Side-chain swaps in a minibinder against CoiA

The target, from the Mammaliicoccus competence protein CoiA: MLMGLNQHNQLIYAQHAKANEIYRCPDCLSELVIKKGKHTVAHFAHKIDSYCLRNSYKKESLDHISSKHHIYASLNGKVNIDMEYYISEIEQIPDILINKNLVVEFQYSPISFDLLMDRSEGFRVMNMKVIWIGKEIKYQNGILTLSYFEAALINHRERTLITYNPEERLLIRYECLQSIDKHRFIG

The starting 67-residue minibinder: RRIVKIRIDGDEVEVELEGEIYRLDLSEDPEADAIFYEILIYNPYNPDFPPGELTPDLLRKFAKKIR

The predicted pose of the binder on its target:
Amino acid sequence: MLMGLNQHNQLIYAQHAKANEIYRCPDCLSELVIKKGKHTVAHFAHKIDSYCLRNSYKKESLDHISSKHHIYASLNGKVNIDMEYYISEIEQIPDILINKNLVVEFQYSPISFDLLMDRSEGFRVMNMKVIWIGKEIKYQNGILTLSYFEAALINHRERTLITYNPEERLLIRYECLQSIDKHRFIG
Amino acid sequence: RRIVKIRIDGDEVEVELEGEIYRLDLSEDPEADAIFYEILIYNPYNPDFPPGELTPDLLRKFAKKIR
């Protein structure tokens, strides 16, 4: 999590968090711990394994946190961009919301197909377009080799898959995808 | 069969398309921001940059070609 509530119910960036202040999750109100390191983006984590909406849909790794920060930093001040914005109508928290109508979702860990479709349908009902970004995948000899959940991230209408590597700061857009079988695509 | 590779470091963006590398500086040109946004995320509601295929001509308009 890159944002938490301070004692005055203000959303504060983890990089601006003060060591002597208590911060809480905006959804579950549980106390957060500040995580800072030389090689990690400053972020919040829950102190206790709690039931939280943020934990129901995906695990948040350091790679996921870094990826949100990198994209936000490039677009902040240039477009209307919100990070971790709660959409009460559908009870969803997109990673990034652009111009109130474009969702960018980083999905780096396995998720059930049903849960993925439920999130996508929620955003669609709100007249929001969703861009799914996967973790870097195996690409050799013109062939993508995908797990079932990675293949679910393909935009089949546009025949595209987008991946991001936060260590390399490298986004790859694979276009004109054609399926060979369940696990392999020409791109 | 097309792969677009994009390296992102704040305002500095490199786009590799069709074997050529283009460098964008998002701080120098407001239209470079719109191109970066269109390259990465596709915005159907931007009337100044209608949805379309990313092309070398579009990148050359806003970027320096590097070797």

The binder's first strand pairs with the target strand running from Arg169 to Glu175, and its N-terminus lies beside target Ile186 and Gly187. The binder's first helix and nearby loops rest against target Ser74, Leu75 and Lys78 and reach toward Leu102 and Lys129. All structures and binding outcomes here are computed, not measured. Swaps always name binder residues.

Under Tyr42Asn, predicted binding to the target is essentially unaffected. The loop tyrosine lies against target Lys129, whereas the smaller asparagine only grazes target Glu158 and Arg173. The ring's contact seems to contribute little here, and the starting design remains the running best.

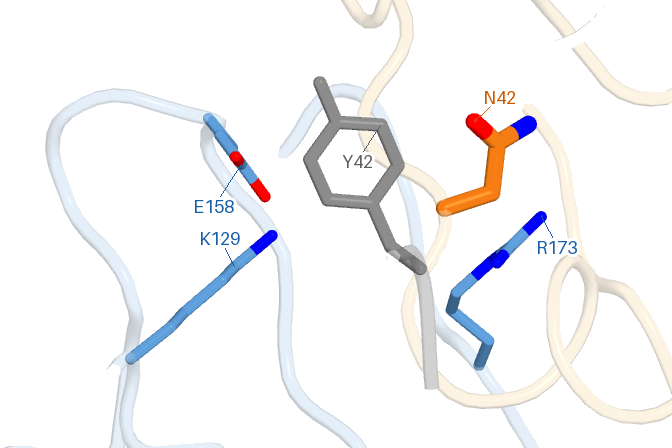
Tyr42Asn, with the old side chain in gray, the new one in orange, and target Lys129, Glu158 and Arg173 in blue. Each close-up shows one of several predicted models, with close polar atoms joined by dashes; the text goes by what most predictions agree on, which may be fewer bonds.

Arg1Met is predicted to be favorable for binding. The N-terminal arginine touches target Ile186 and Gly187. Methionine keeps both, adds target Tyr139, Leu144, Tyr174 and Leu177, and forms a backbone hydrogen bond with Gly187. This largely hydrophobic patch probably suits a flexible nonpolar side chain better than a charged one. Elsewhere, binder Pro44 and Tyr45 gain contacts with target Glu158 and Arg157, respectively. Met1 is carried forward.

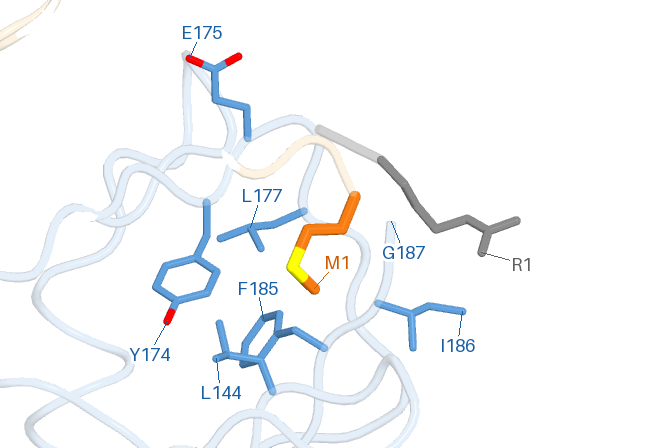
Arg1Met beside target Leu144, Tyr174, Leu177, Ile186 and Gly187.

Against the running best, Asp11Ala likely ties on modelled binding. The loop aspartate forms a salt bridge with target Lys78, while alanine makes no lasting contact. The bridge appears dispensable, perhaps because pairing the charges barely repays the cost of removing their water. Asp11 stays.

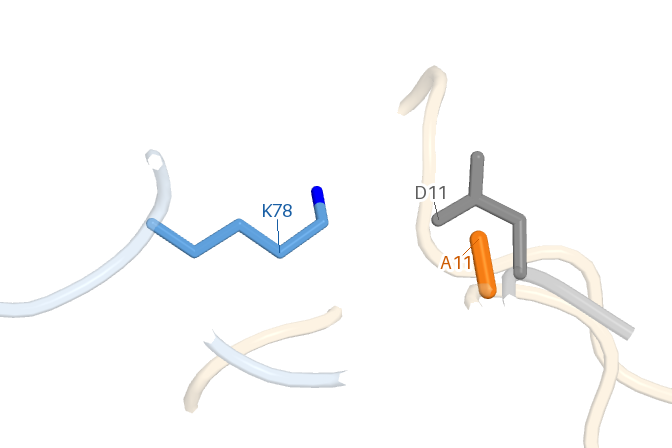
Asp11Ala beside target Lys78.

When Arg2Asn + Asn43Val is introduced into the running best, predicted binding declines. On the first strand, Asn2 keeps the backbone hydrogen bond with target Glu175 but loses arginine's salt bridge to it. In the loop, Asn43 only brushes target Lys129, whereas Val43 settles against target Arg173. Binder Pro44 trades target Glu158 for Ile131, and binder Tyr45 leaves target Arg157. Either swap could be responsible, and neither is kept.

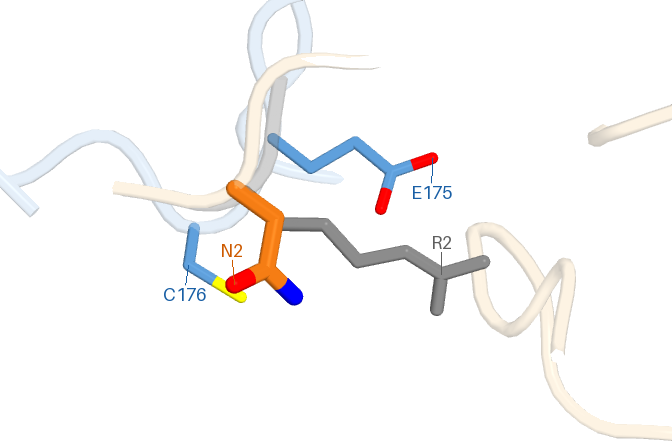
Arg2Asn beside target Glu175 and Cys176.

The model suggests that Asn43His leaves affinity about where it was. Asparagine's marginal contact with target Lys129 gives way to a histidine with no steady partner, so little is gained or lost at this loop position. The running best is unchanged.

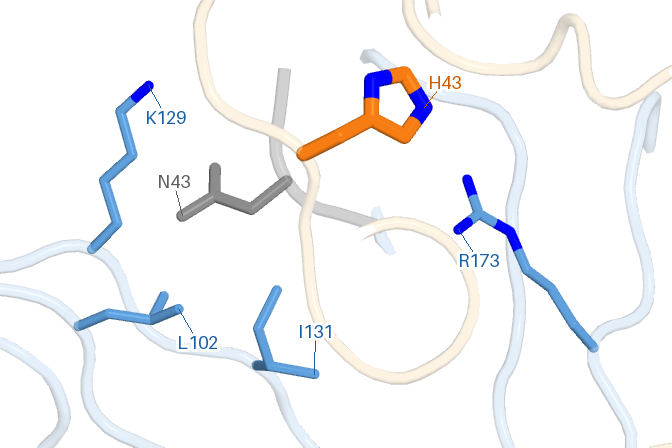
Asn43His with target Leu102, Lys129, Ile131 and Arg173.

With the running best as the baseline, Leu40Val + Tyr45Arg keeps computed affinity roughly level. In the first helix, Leu40 rests on target Ile71, while the shorter valine hardly reaches Ile71 or Leu171. In the loop, Tyr45 lies against target Arg157, whereas arginine merely skims target Glu158. Several other contacts rearrange, with binder Ile41 gaining target Leu75 and binder Asp9 losing its salt bridge to target Arg169. Gains and losses may cancel, and the pair is set aside.

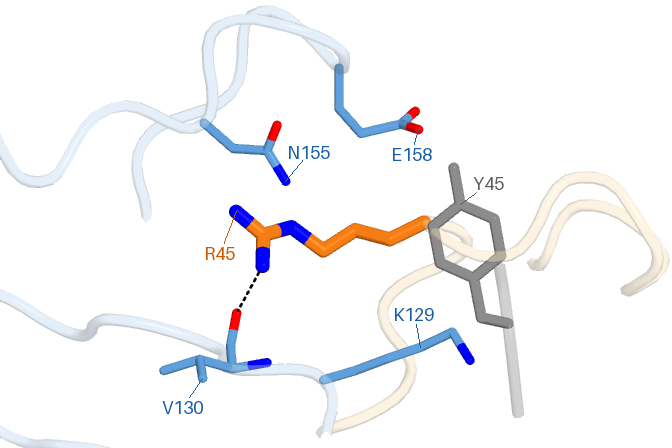
Tyr45Arg, with the old binder laid onto the new pose, near target Lys129, Val130, Asn155 and Glu158.

Under Ile6Met + Ile41Gly, binding to the target is predicted to be better. Met6 preserves the strand's backbone hydrogen bond with target Leu171, though not isoleucine's packing there. Gly41 gives up packing against target Leu102 and Ile131 and makes a backbone hydrogen bond to target Lys129. Nearby, binder Tyr42 gains target Leu102, and the backbone of binder Glu38 bonds to target Arg173. Glycine's flexibility may let the loop settle more comfortably, but this variant cannot assign credit to either swap. Both are carried forward.

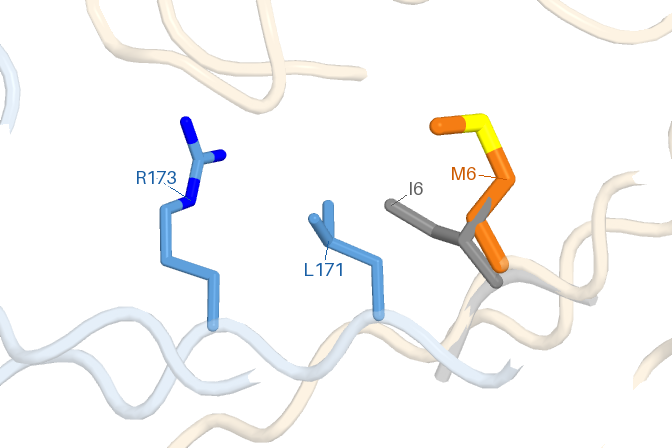
Ile6Met beside target Leu171 and Arg173.

Val4Ile is expected to be neutral for binding. Both residues suit a strand and make the same backbone hydrogen bond with target Arg173. Isoleucine also leans on that arginine, while binder Glu38 loses its bond to it, possibly an even exchange. Val4 stays.

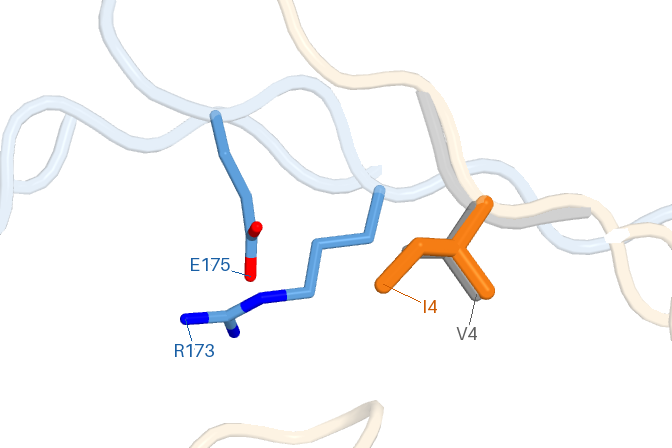
Val4Ile beside target Arg173 and Glu175.

Against the running best, Asp33Ile + Phe36Lys likely loses on predicted binding, and by a wide margin. Both positions are in the first helix. Asp33 only grazes target Leu75, Lys78 and Val79, whereas isoleucine sits against Lys78. Phe36 covers target Ser74 and Leu75; lysine still touches Leu75 and hydrogen bonds to the Ser74 backbone. Binder Gly10 loses its bond to target Ser74, and binder Leu26 leaves target Lys78. Putting a charge where an aromatic ring sat could be costly, though this variant alone does not separate the swaps. The pair is dropped.

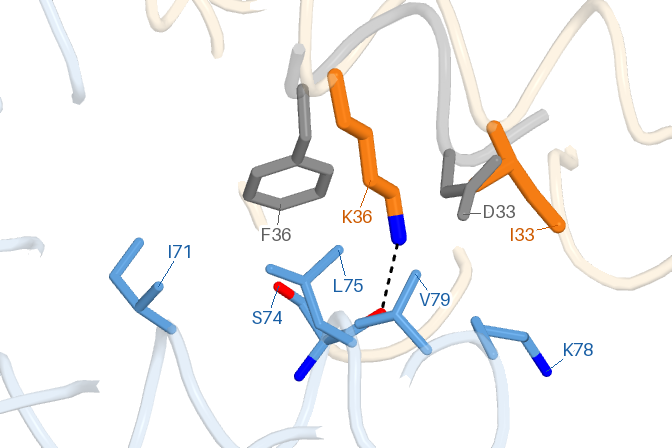
Asp33Ile + Phe36Lys with target Ile71, Ser74, Leu75, Lys78 and Val79.

When Ile8Pro is introduced into the running best, modelled binding declines. Isoleucine contacts target His70 and Tyr164 and pairs through its backbone with target Arg169. Proline instead touches target Ser74, and its lack of an amide hydrogen plausibly disrupts this end of the strand pairing. Next door, binder Asp9 loses its salt bridge to target Arg169 and binder Gly10 its bond to target Ser74. Ile8 is retained.

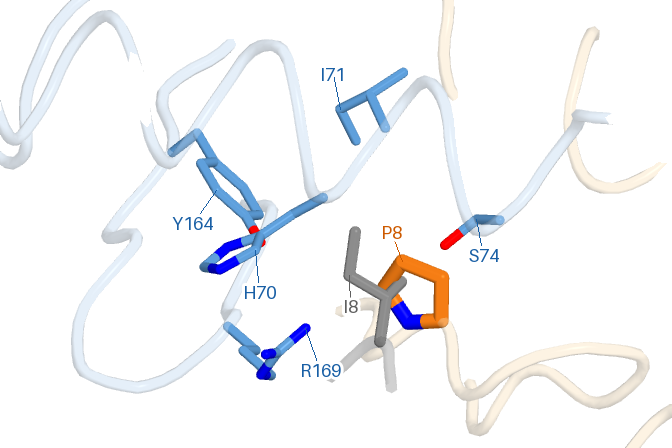
Ile8Pro with target His70, Ser74, Tyr164 and Arg169.

The model suggests that Arg7Asp leaves affinity far lower than before. The strand arginine hydrogen bonds to the backbone of target Glu168 and lies along target Arg169. With aspartate, the binder cannot be placed reliably, so its new contacts are unknown. A short acidic side chain could not donate the same bond and might be repelled by Glu168. Arg7 stays.

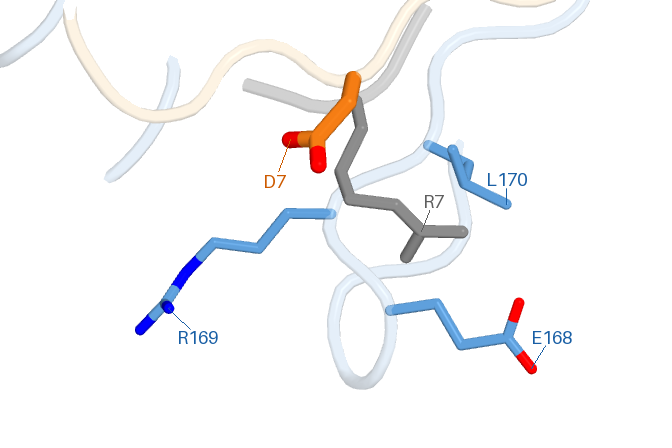
Arg7Asp with target Glu168, Arg169 and Leu170.

With the running best as the baseline, Asp33Ile alone raises predicted affinity. Aspartate's glancing contacts become packing against target Lys78, probably along the lysine's hydrocarbon stem. Because the same swap helps on the same background, the earlier pair's large loss points to Phe36Lys. Ile33 joins the running best.

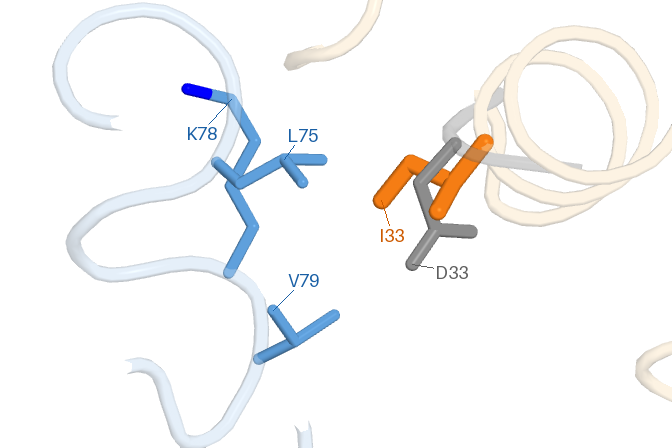
Asp33Ile beside target Leu75, Lys78 and Val79.

Under Met6Arg, computed binding to the target is far worse. In this background, both methionine and arginine lie against target Leu171 and keep the backbone hydrogen bond with it, although binder Asp9 loses its salt bridge to target Arg169 after the swap. The contacts do not readily explain so large a drop. One possibility is that a positive charge is poorly tolerated beside the target's nonpolar Leu171. Met6 is retained.

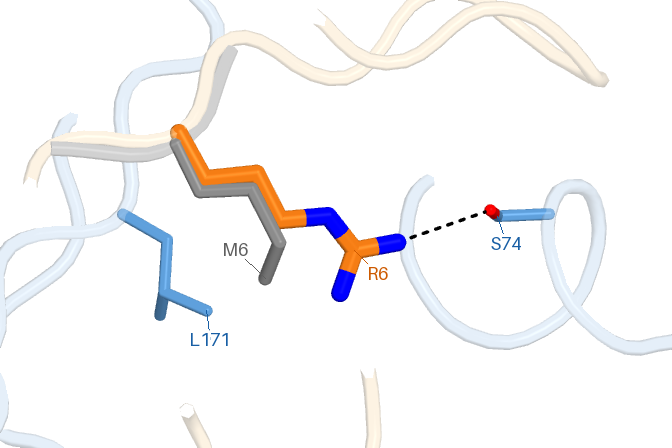
Met6Arg beside target Ser74 and Leu171.

Phe36Trp is predicted to be unfavorable for binding. Phenylalanine rests on target Leu75, while tryptophan spreads across target Ile71, Ser74, Leu75 and Leu171 and hydrogen bonds to Ser74. The binder shifts, gaining contacts such as a salt bridge from its Arg7 to target Glu168, but losing the bridge from its Asp9 to target Arg169 and the contacts of its Gly10 and Leu26 with target Ser74. The larger ring seems to win its contacts by displacing the binder from a better fit. Phe36 stays.

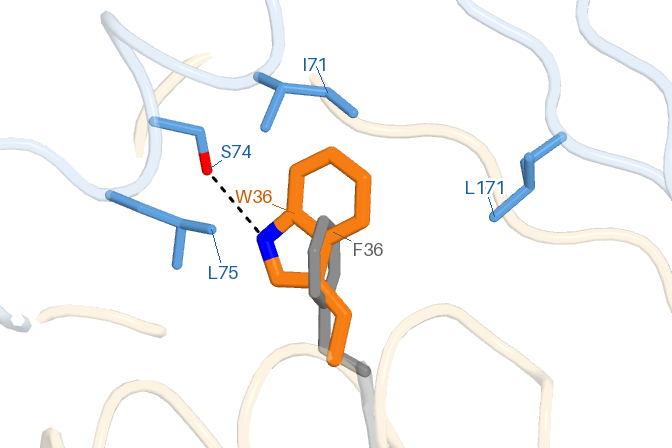
Phe36Trp with target Ile71, Ser74, Leu75 and Leu171.

Against the running best, Arg2Val likely ties on predicted binding. Valine keeps the backbone hydrogen bond and packing with target Glu175 and gives up only the salt bridge. Losing that bridge is therefore unlikely to explain the Arg2Asn + Asn43Val result by itself; asparagine's weaker preference for strands or the swap at position 43 may have mattered more. Arg2 is retained.

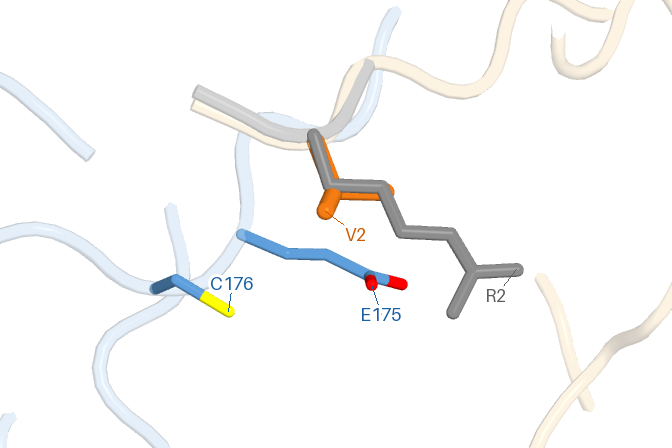
Arg2Val beside target Glu175 and Cys176.

The best design overall carries Arg1Met + Ile6Met + Asp33Ile + Ile41Gly. It is predicted to bind far better than the starting design, and its interface is modelled with confidence.

Its sequence: MRIVKMRIDGDEVEVELEGEIYRLDLSEDPEAIAIFYEILGYNPYNPDFPPGELTPDLLRKFAKKIR

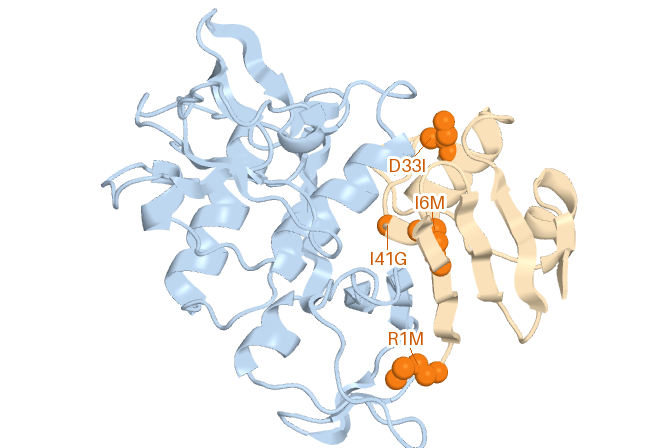
The final complex, with the target in pale blue, the binder in pale orange and the side chains that differ from the start as orange spheres.

The predictions favor a binder whose first strand pairs with the target from Arg169 to Glu175, through the backbone of binder positions 2, 4, 6 and 8. They favor methionine at position 1 for the hydrophobic patch around target Leu144, Tyr174 and Leu177, a nonpolar side chain at 6 beside target Leu171, and arginine at 7 reaching the backbone of target Glu168. On the binder's helix, they prefer isoleucine at 33 against target Lys78 and phenylalanine at 36 on target Leu75. Glycine at binder position 41 is supported only together with Met6.

In the binder, the predictions argue against proline at 8, aspartate at 7, a positive charge at 6 or 36, and a ring as large as tryptophan at 36. The salt bridges from positions 2 and 11 each appear optional, and positions 4, 40, 42, 43 and 45 tolerate at least some change with little effect on predicted binding.